A nanobody against a bacterial DUF3088 domain protein

The target is a bacterial DUF3088 domain-containing protein, or possibly one domain of it, and the binder is a 117-residue nanobody. Every structure and every statement about binding here comes from computation, with nothing measured. Residues are numbered sequentially along each chain, without an antibody numbering scheme.

Target sequence: MRDTLYVLRPGFSDKGAVWFCPYSAQVIGLLTYYPRLRETLDVVELDFMKPRYPVATLLGEDHQSLPVLVLGAGSPSSAKDVHVEEAGGVRYVSKTIEILRYLAATRGLPAPH

Starting design: QVQLQESGGGLVQPGGSLRLSCAASGSIFGIYSMGWYRQAPGKQRELVAAIAINGRAVYADSVKGRFTISRDNAKNTVYLQMNSLKPEDTAVYYCTAYDLETPREYWGQGTQVTVSS

In silico complex, binder last:
């Protein structure tokens, strides 16, 4: 199993308007800077409406914020300045800046400033 | 590949109950979550309920307190008990299964639930 990056699908409707998630855009931006990064993980787009399946069943209803990086079984459980969390036997990184740090450290990319 | 076999749909009066079943077969090793979506005519498909192998269940707000999802891991089968049914619950209900390993979502063919007098 590879690492899986869950992001909000851009162009979602909320409160009578159409939006994108700036945090999801940041992690997608890293994939744009370093296209080979996509070869090391899977990207799954989810709809805005809760419950955000399958994240809600994997991590719990209180941990549905996106983006989220769900770690594969063989992935490192630590990286500098990254809090790796666990729910139901699933390891994940939930803060956007820490997702960027984790991917940079584990894939040998420049660190986010 | 994963196959999903749904059963239990039908016609019921308002206030009545139905129980949906969905059995998963095939390459099911990586299946982590199973659940139900529904789609009414002219509406977007919505998640109704889902349950992980560890028993963690989630529900749409519109069905909380009326619907209960459960899972028999030995049979790779998910059940949706639908109580206090309302006309607005009328929809095609689709079983879904999420394979965490690939990752991939699988879908059943759907079963009709109709709530009317």
């Amino acid at each position: 199993m590879r690492d899986t990056l869950y992001v909000l699908r851009p162009g979602f409707s909320d409160k009578g308007a159409v939006w994108f998630c700036p945090y999801s855009a940041q992690v997608i931006g890293l994939l744009t800077y370093y296209p080979r990064l996509r070869e090391t993980l899977d990207v799954v787009e989810l709809d805005f409406m809760k419950p955000r399946y399958p994240v809600a069943t994997l991590l719990g209803e209180d941990h549905q914020s996106l983006p989220v990086l769900v770690l594969g079984a063989g992935s490192p459980s630590s990286a500098k300045d990254v809090h790796v969390e666990e729910a139901g036997g699933v390891r994940y990184v939930s803060k956007t800046i820490e997702i960027l740090r984790y991917l940079a450290a584990t894939r040998g990319l420049p660190a986010p400033h | 590949q994963v196959q999903l076999q749904e059963s239990g749909g039908g016609l019921v009066q308002p206030g009545g109950s139905l129980r949906l079943s969905c059995a998963a077969s095939g390459s099911i090793f990586g299946i982590y979550s199973m659940g139900w979506y529904r789609q009414a005519p002219g509406k977007q498909r919505e998640l109704v309920a889902a349950i992980a192998i560890n028993g963690r269940a989630v529900y749409a707000d519109s069905v909380k307190g009326r619907f209960t999802i459960s899972r028999d891991n030995a049979k790779n089968t998910v059940y949706l008990q639908m109580n206090s049914l309302k006309p607005e619950d009328t929809a095609v209900y689709y079983c879904t299964a999420y394979d965490l390993e690939t990752p991939r979502e699988y879908w059943g063919q759907g079963t009709q639930v109709t709530v009317s007098s």

The starting design sits over the target's loop residue Y53 and the helical stretch that follows, including P54, A56, T57 and L58. Binder residues S33, Y37, L47, A50, T96, Y98 and E105 gather around Y53. CDR1 and CDR2 lie along the helix, while CDR3 reaches the target's M1 and the strand residues Y6 and D42. Each mutant is made from the best design so far and compared with it.

R56T, in CDR2, makes the modelled interaction weaker. The arginine hydrogen-bonds to the backbone of target T57 and L58 and lies against T57 and G60, whereas threonine only grazes T57. The binder's Y32 picks up a bond to the T57 backbone, but S33 shifts its bond from T57 to Y53. A long hydrogen-bond donor probably suits the exposed backbone near this helix end, so R56 stays.

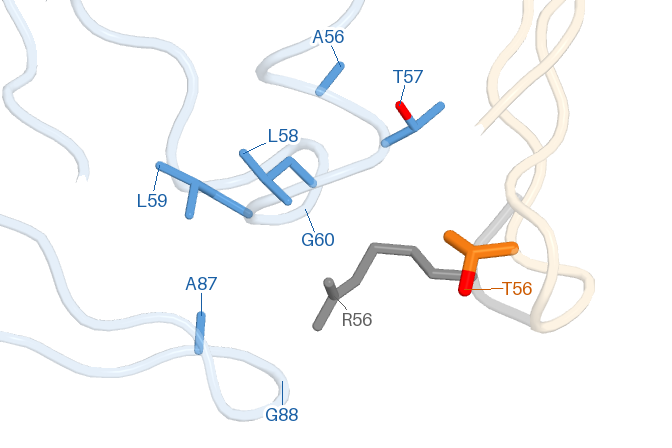
R56T beside target T57, L58 and G60, with the old side chain gray, the new one orange and target residues blue. Only one of the repeated predictions is pictured each time, with dashes for its possible hydrogen bonds; a bond that most other predictions lack is treated as absent in the text.

With Y59H, also in CDR2, the modelled interaction is essentially unchanged. Tyrosine only brushes target P51 and E61, and histidine brushes P51. The position seems too peripheral for this exchange of rings to matter, and the replacement is not carried forward.

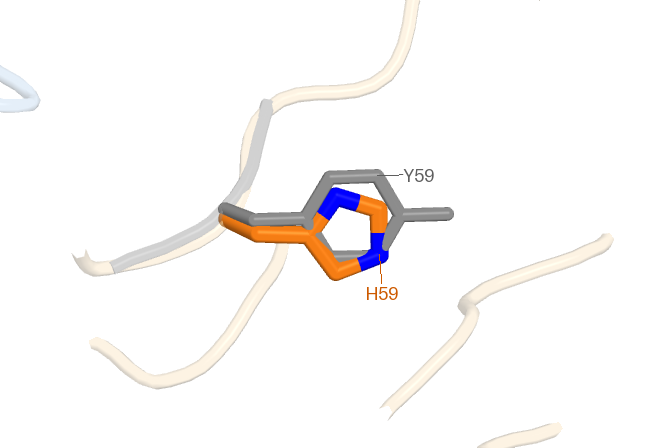
Y59H, with no target residue close enough to be drawn.

A52Y leaves the modelled interaction far weaker. This CDR2 alanine rests against target T57, and with tyrosine in its place the nanobody cannot be positioned reliably. The likely cause is a large ring in a space that fits a methyl group. A52 is kept.

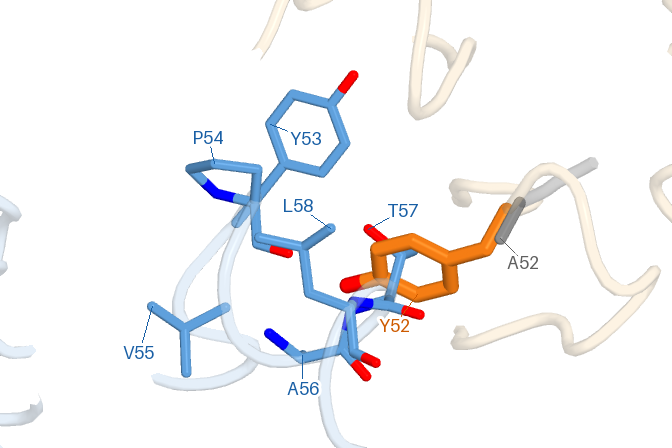
A52Y laid onto the earlier design's pose, near target Y53, A56, T57 and L58.

E101D, in CDR3, makes no appreciable difference to the modelled interaction. Glutamate has only a glancing contact with target M1, and the shorter aspartate touches nothing consistently. The charge is preserved and there is little contact to lose. The design retains E101.

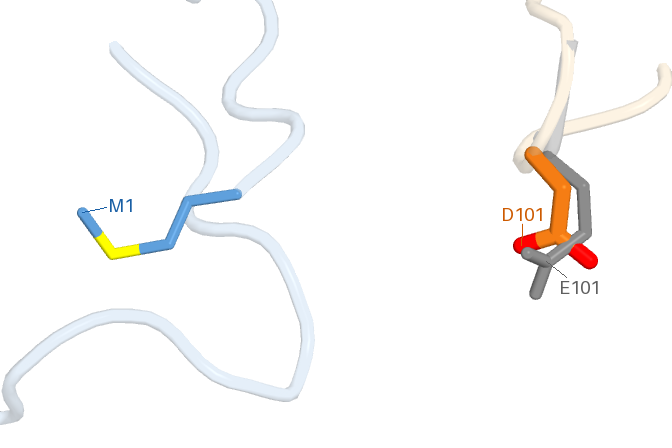
E101D near target M1.

The modelled interaction falls sharply with Y98V. This CDR3 tyrosine hydrogen-bonds to target Y6 and lies against Y53 and P54, linking a strand to the central loop and helix. The valine mutant has no dependable binding pose, plausibly because it lacks both the reach and the hydroxyl. It is dropped.

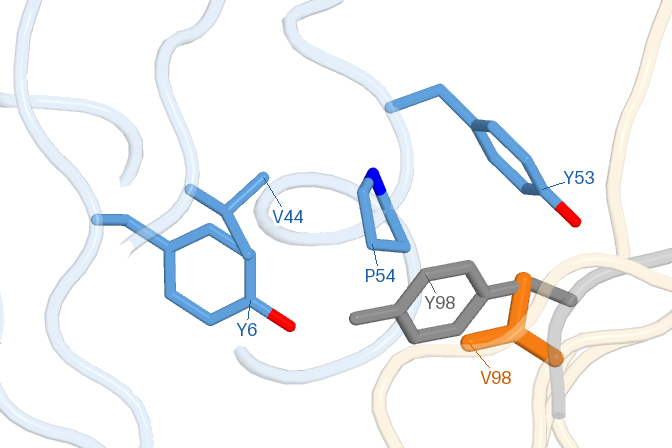
Y98V among target Y6, V44, Y53 and P54.

A52S gives a weaker modelled interaction. Alanine's snug contact with target T57 dwindles to a light touch with serine. Together with the tyrosine result, this suggests that the position prefers a side chain that is both small and nonpolar, so alanine remains.

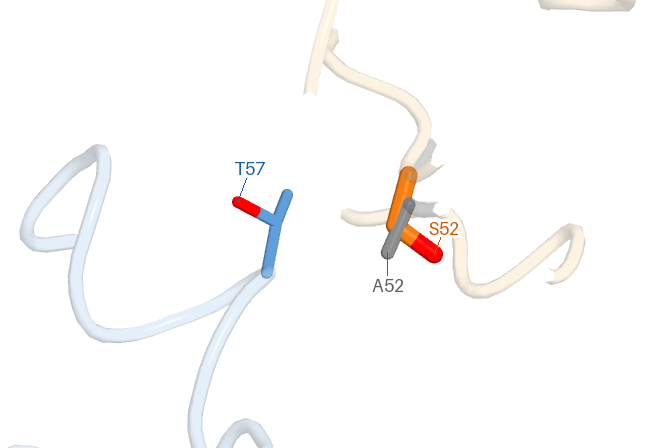
A52S next to target T57.

Y32R, in CDR1, weakens the modelled interaction greatly. Tyrosine covers target L58, while the arginine mutant settles into no convincing pose. A charged side chain may be a poor partner for that leucine, though there are no new contacts to check this against. Y32 stays.

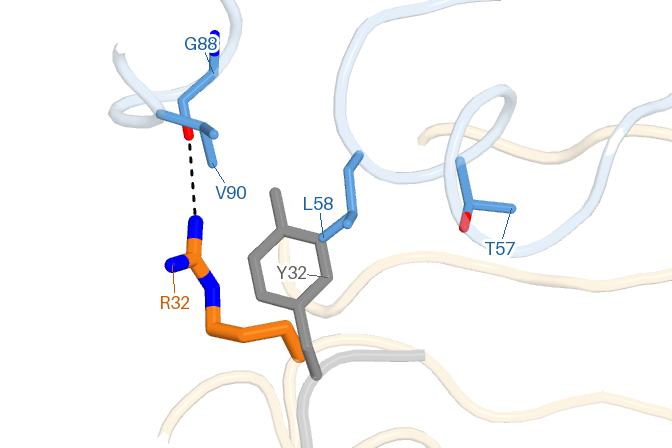
Y32R near target T57, L58, G88 and V90.

Under P103L, in CDR3, the modelled interaction gets weaker. Proline touches target D42, and leucine reaches T4 as well. However, the binder's Y98 loses its hydrogen bond to target Y6, and Y37 and T96 lose their packing against Y53, although Y98 gains a backbone bond there. Proline's rigidity may hold the loop in a useful shape, and it is retained.

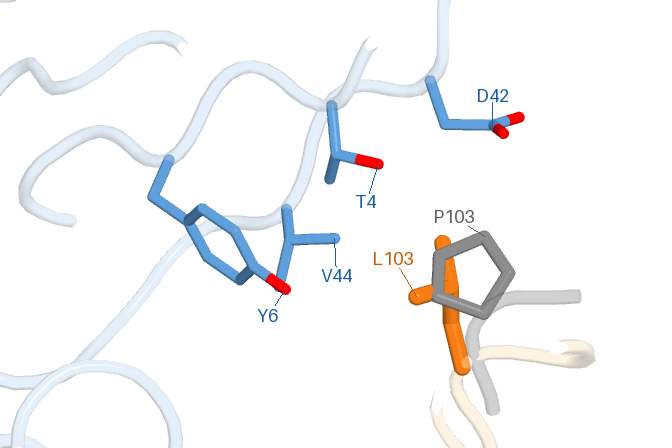
P103L beside target T4, Y6, D42 and V44.

S33T makes the modelled interaction much weaker. This CDR1 serine sits against target Y53, bonds to it through the backbone, and also hydrogen-bonds to T57. Threonine adds only a methyl group, yet the complex can no longer be predicted with confidence. The site may be too tight for branching, and serine is kept.

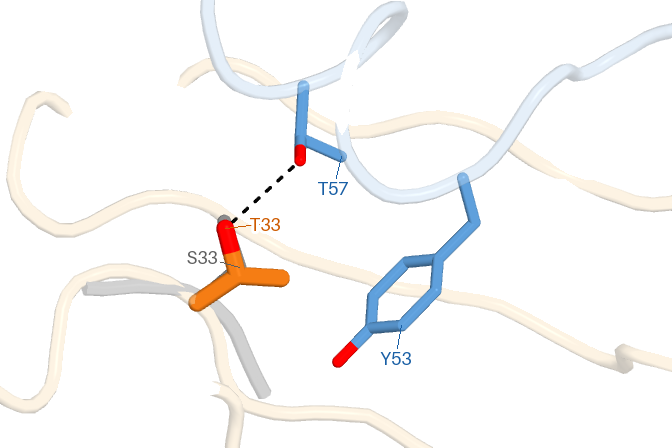
S33T between target Y53 and T57.

Y32L also brings a large drop in the modelled interaction. The tyrosine's contact with target L58 gives way to an uncertain placement of the whole nanobody. Since leucine is nonpolar, charge cannot be the whole explanation for the losses at this position, and shape may matter too. The mutant is set aside.

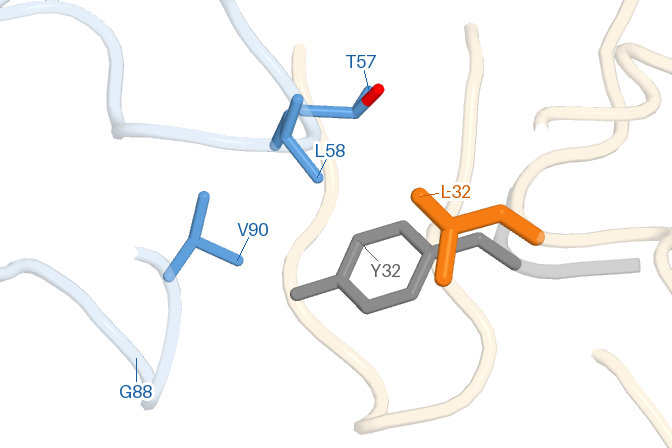
Y32L near target T57, L58, G88 and V90.

L100R, in CDR3, makes the modelled interaction stronger. Leucine contacts target M1 and L58. Arginine keeps M1, extends to V90 and hydrogen-bonds to the backbone of L71. Its long hydrocarbon stem can lie along nonpolar side chains while its tip finds a polar partner, which may explain the gain. This mutant becomes the best design so far.

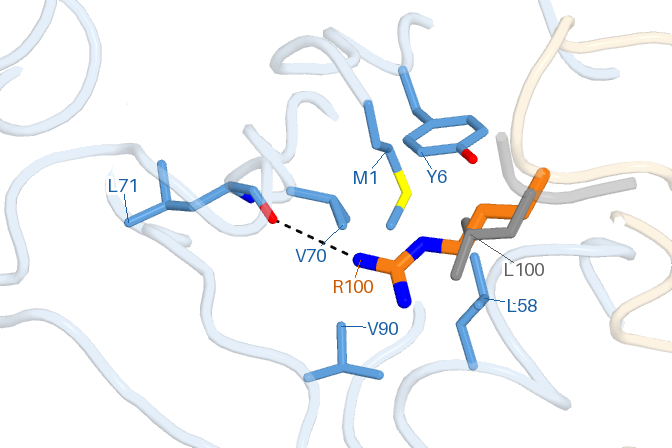
L100R among target M1, L58, L71 and V90.

Adding E105M, in CDR3, strengthens the modelled interaction further. Both glutamate and methionine lie against target Y53, and the binder's T96 and Y98 actually lose packing against that residue, so the contacts alone do not explain the gain. A neutral, sulfur-containing side chain is plausibly a better neighbour for an aromatic ring than a carboxylate is. L100R/E105M is now the best design so far.

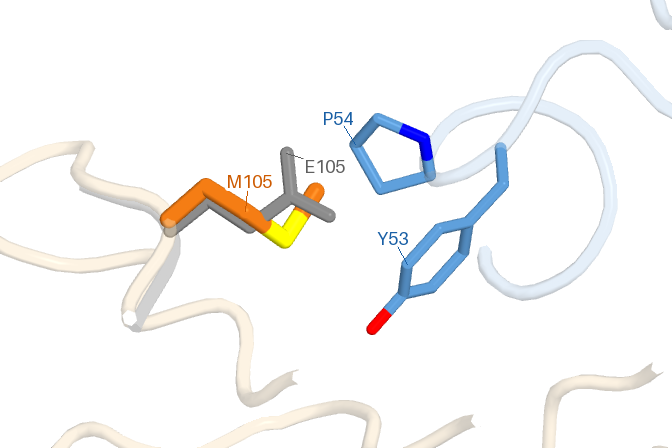
E105M beside target Y53 and P54.

On that background, Y98L gives a far weaker modelled interaction. Tyrosine still hydrogen-bonds to target Y6 and touches P54, whereas the leucine mutant finds no reliable pose. Neither aliphatic replacement substitutes for it, which points to the ring, the hydroxyl or both. Y98 remains.

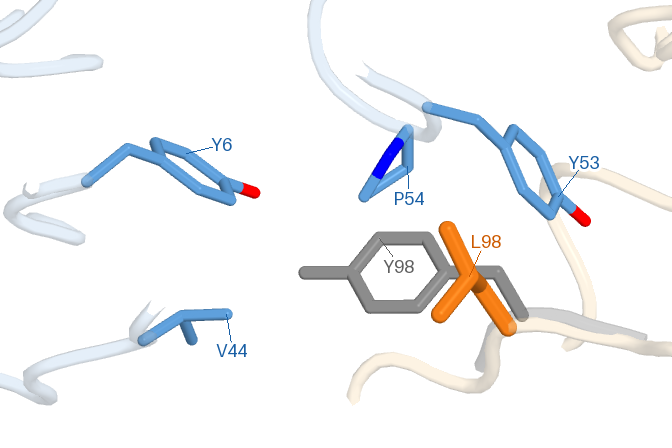
Y98L laid onto the earlier design's pose, near target Y6, V44, Y53 and P54.

The modelled interaction holds about level with Y32I. Isoleucine only skims the target's L58, which tyrosine covers. The binder's R100 also loses contact with L58 and V90, and S33 moves a hydrogen bond from T57 to Y53. The contacts do not explain why isoleucine is tolerated when leucine was not, and the two were tried on different backgrounds. A ring is evidently not essential in this design, but with no gain, Y32 is kept.

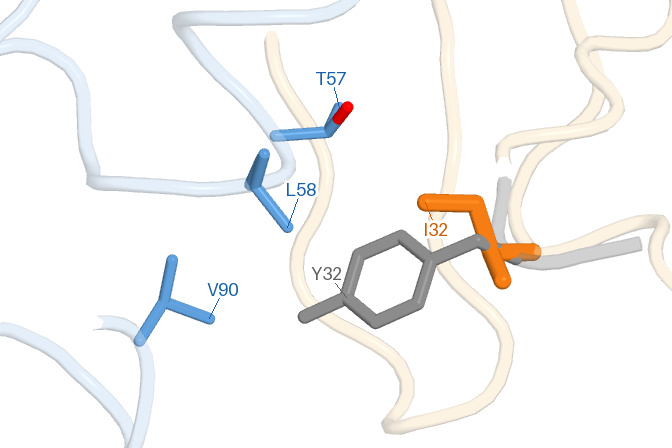
Y32I near target T57, L58 and V90.

S33T, now tried on L100R/E105M, again makes the modelled interaction much weaker. Threonine preserves serine's hydrogen bonds to target Y53 and T57 and adds packing against T57. The binder's Y98 gains contact with Y53, while A52 loses T57. These shifts hardly account for so large a loss, though they fit the idea that the extra methyl crowds a close fit. S33 stays.

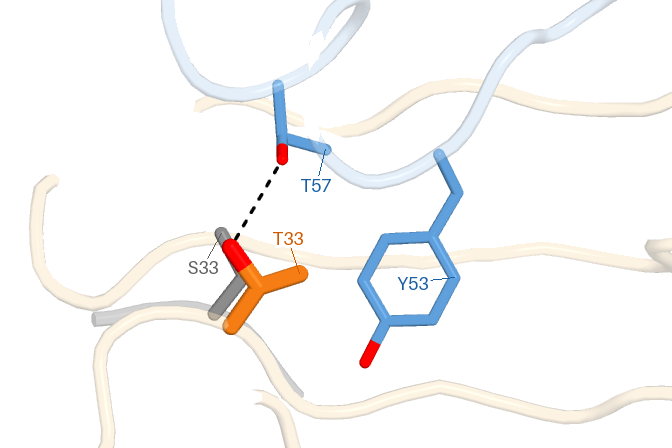
S33T on the L100R/E105M background, with target Y53 and T57.

With T96F, at the base of CDR3, the modelled interaction becomes far weaker. In the best design so far, threonine hydrogen-bonds to target Y53, whereas phenylalanine only leans against it. The binder's Y37 loses Y53, and S33 and A52 lose their contacts with T57, although S33 and Y98 make new ones with Y53. The bulky ring probably disturbs the pocket around that tyrosine, and it is not adopted.

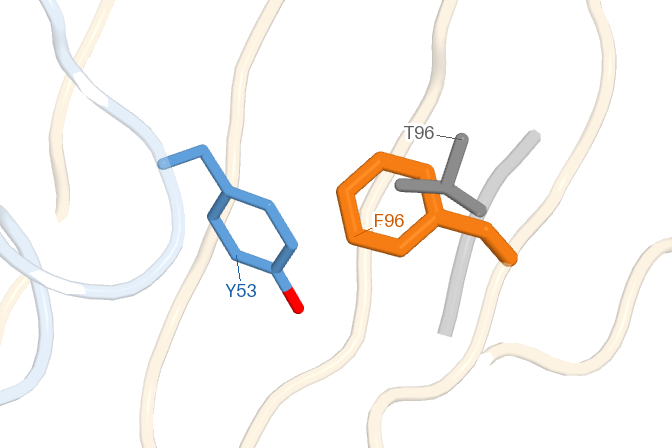
T96F next to target Y53.

The best design overall is L100R/E105M, with a confidently predicted interface and a modelled interaction far stronger than at the start. In this model R100 lies against target M1, L58 and V90. Its hydrogen bond to L71 is no longer seen, so that bond is a less certain explanation for the gain than its reach.

Final design: QVQLQESGGGLVQPGGSLRLSCAASGSIFGIYSMGWYRQAPGKQRELVAAIAINGRAVYADSVKGRFTISRDNAKNTVYLQMNSLKPEDTAVYYCTAYDRETPRMYWGQGTQVTVSS

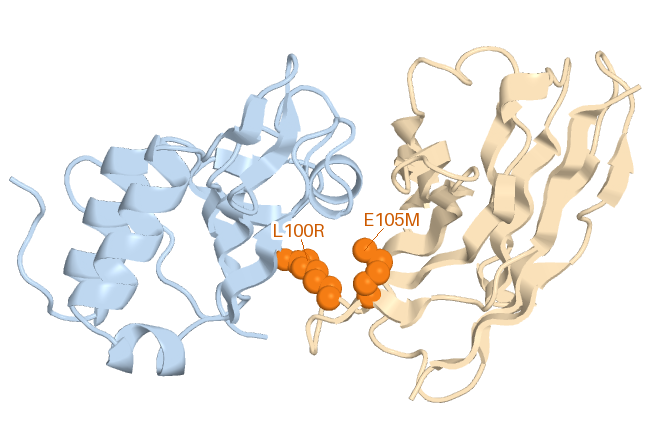
The whole final complex, with the target pale blue, the binder pale orange and the side chains that differ from the start as orange spheres.

For this target, the predictions favor a close-fitting pocket around Y53, with serine at binder position 33, threonine at 96 and methionine rather than glutamate at 105. Binder Y37, L47 and A50 complete the pocket and V58 lies over the neighbouring helix, though none of these was varied. Along that helix, the predictions favor alanine at 52 against target T57 and arginine at 56 to reach the backbone. Tyrosine at 32 covers target L58, with isoleucine tolerated in the final background. In CDR3, they favor tyrosine at 98 for target Y6 and P54, arginine at 100 across M1, L58 and V90, and proline at 103. Binder positions 59 and 101 accept the conservative replacements tried. The changes to avoid are added bulk at 33, 52 or 96, serine at 52, a short side chain at 56, an aliphatic one at 98, arginine or leucine at 32, and leucine at 103.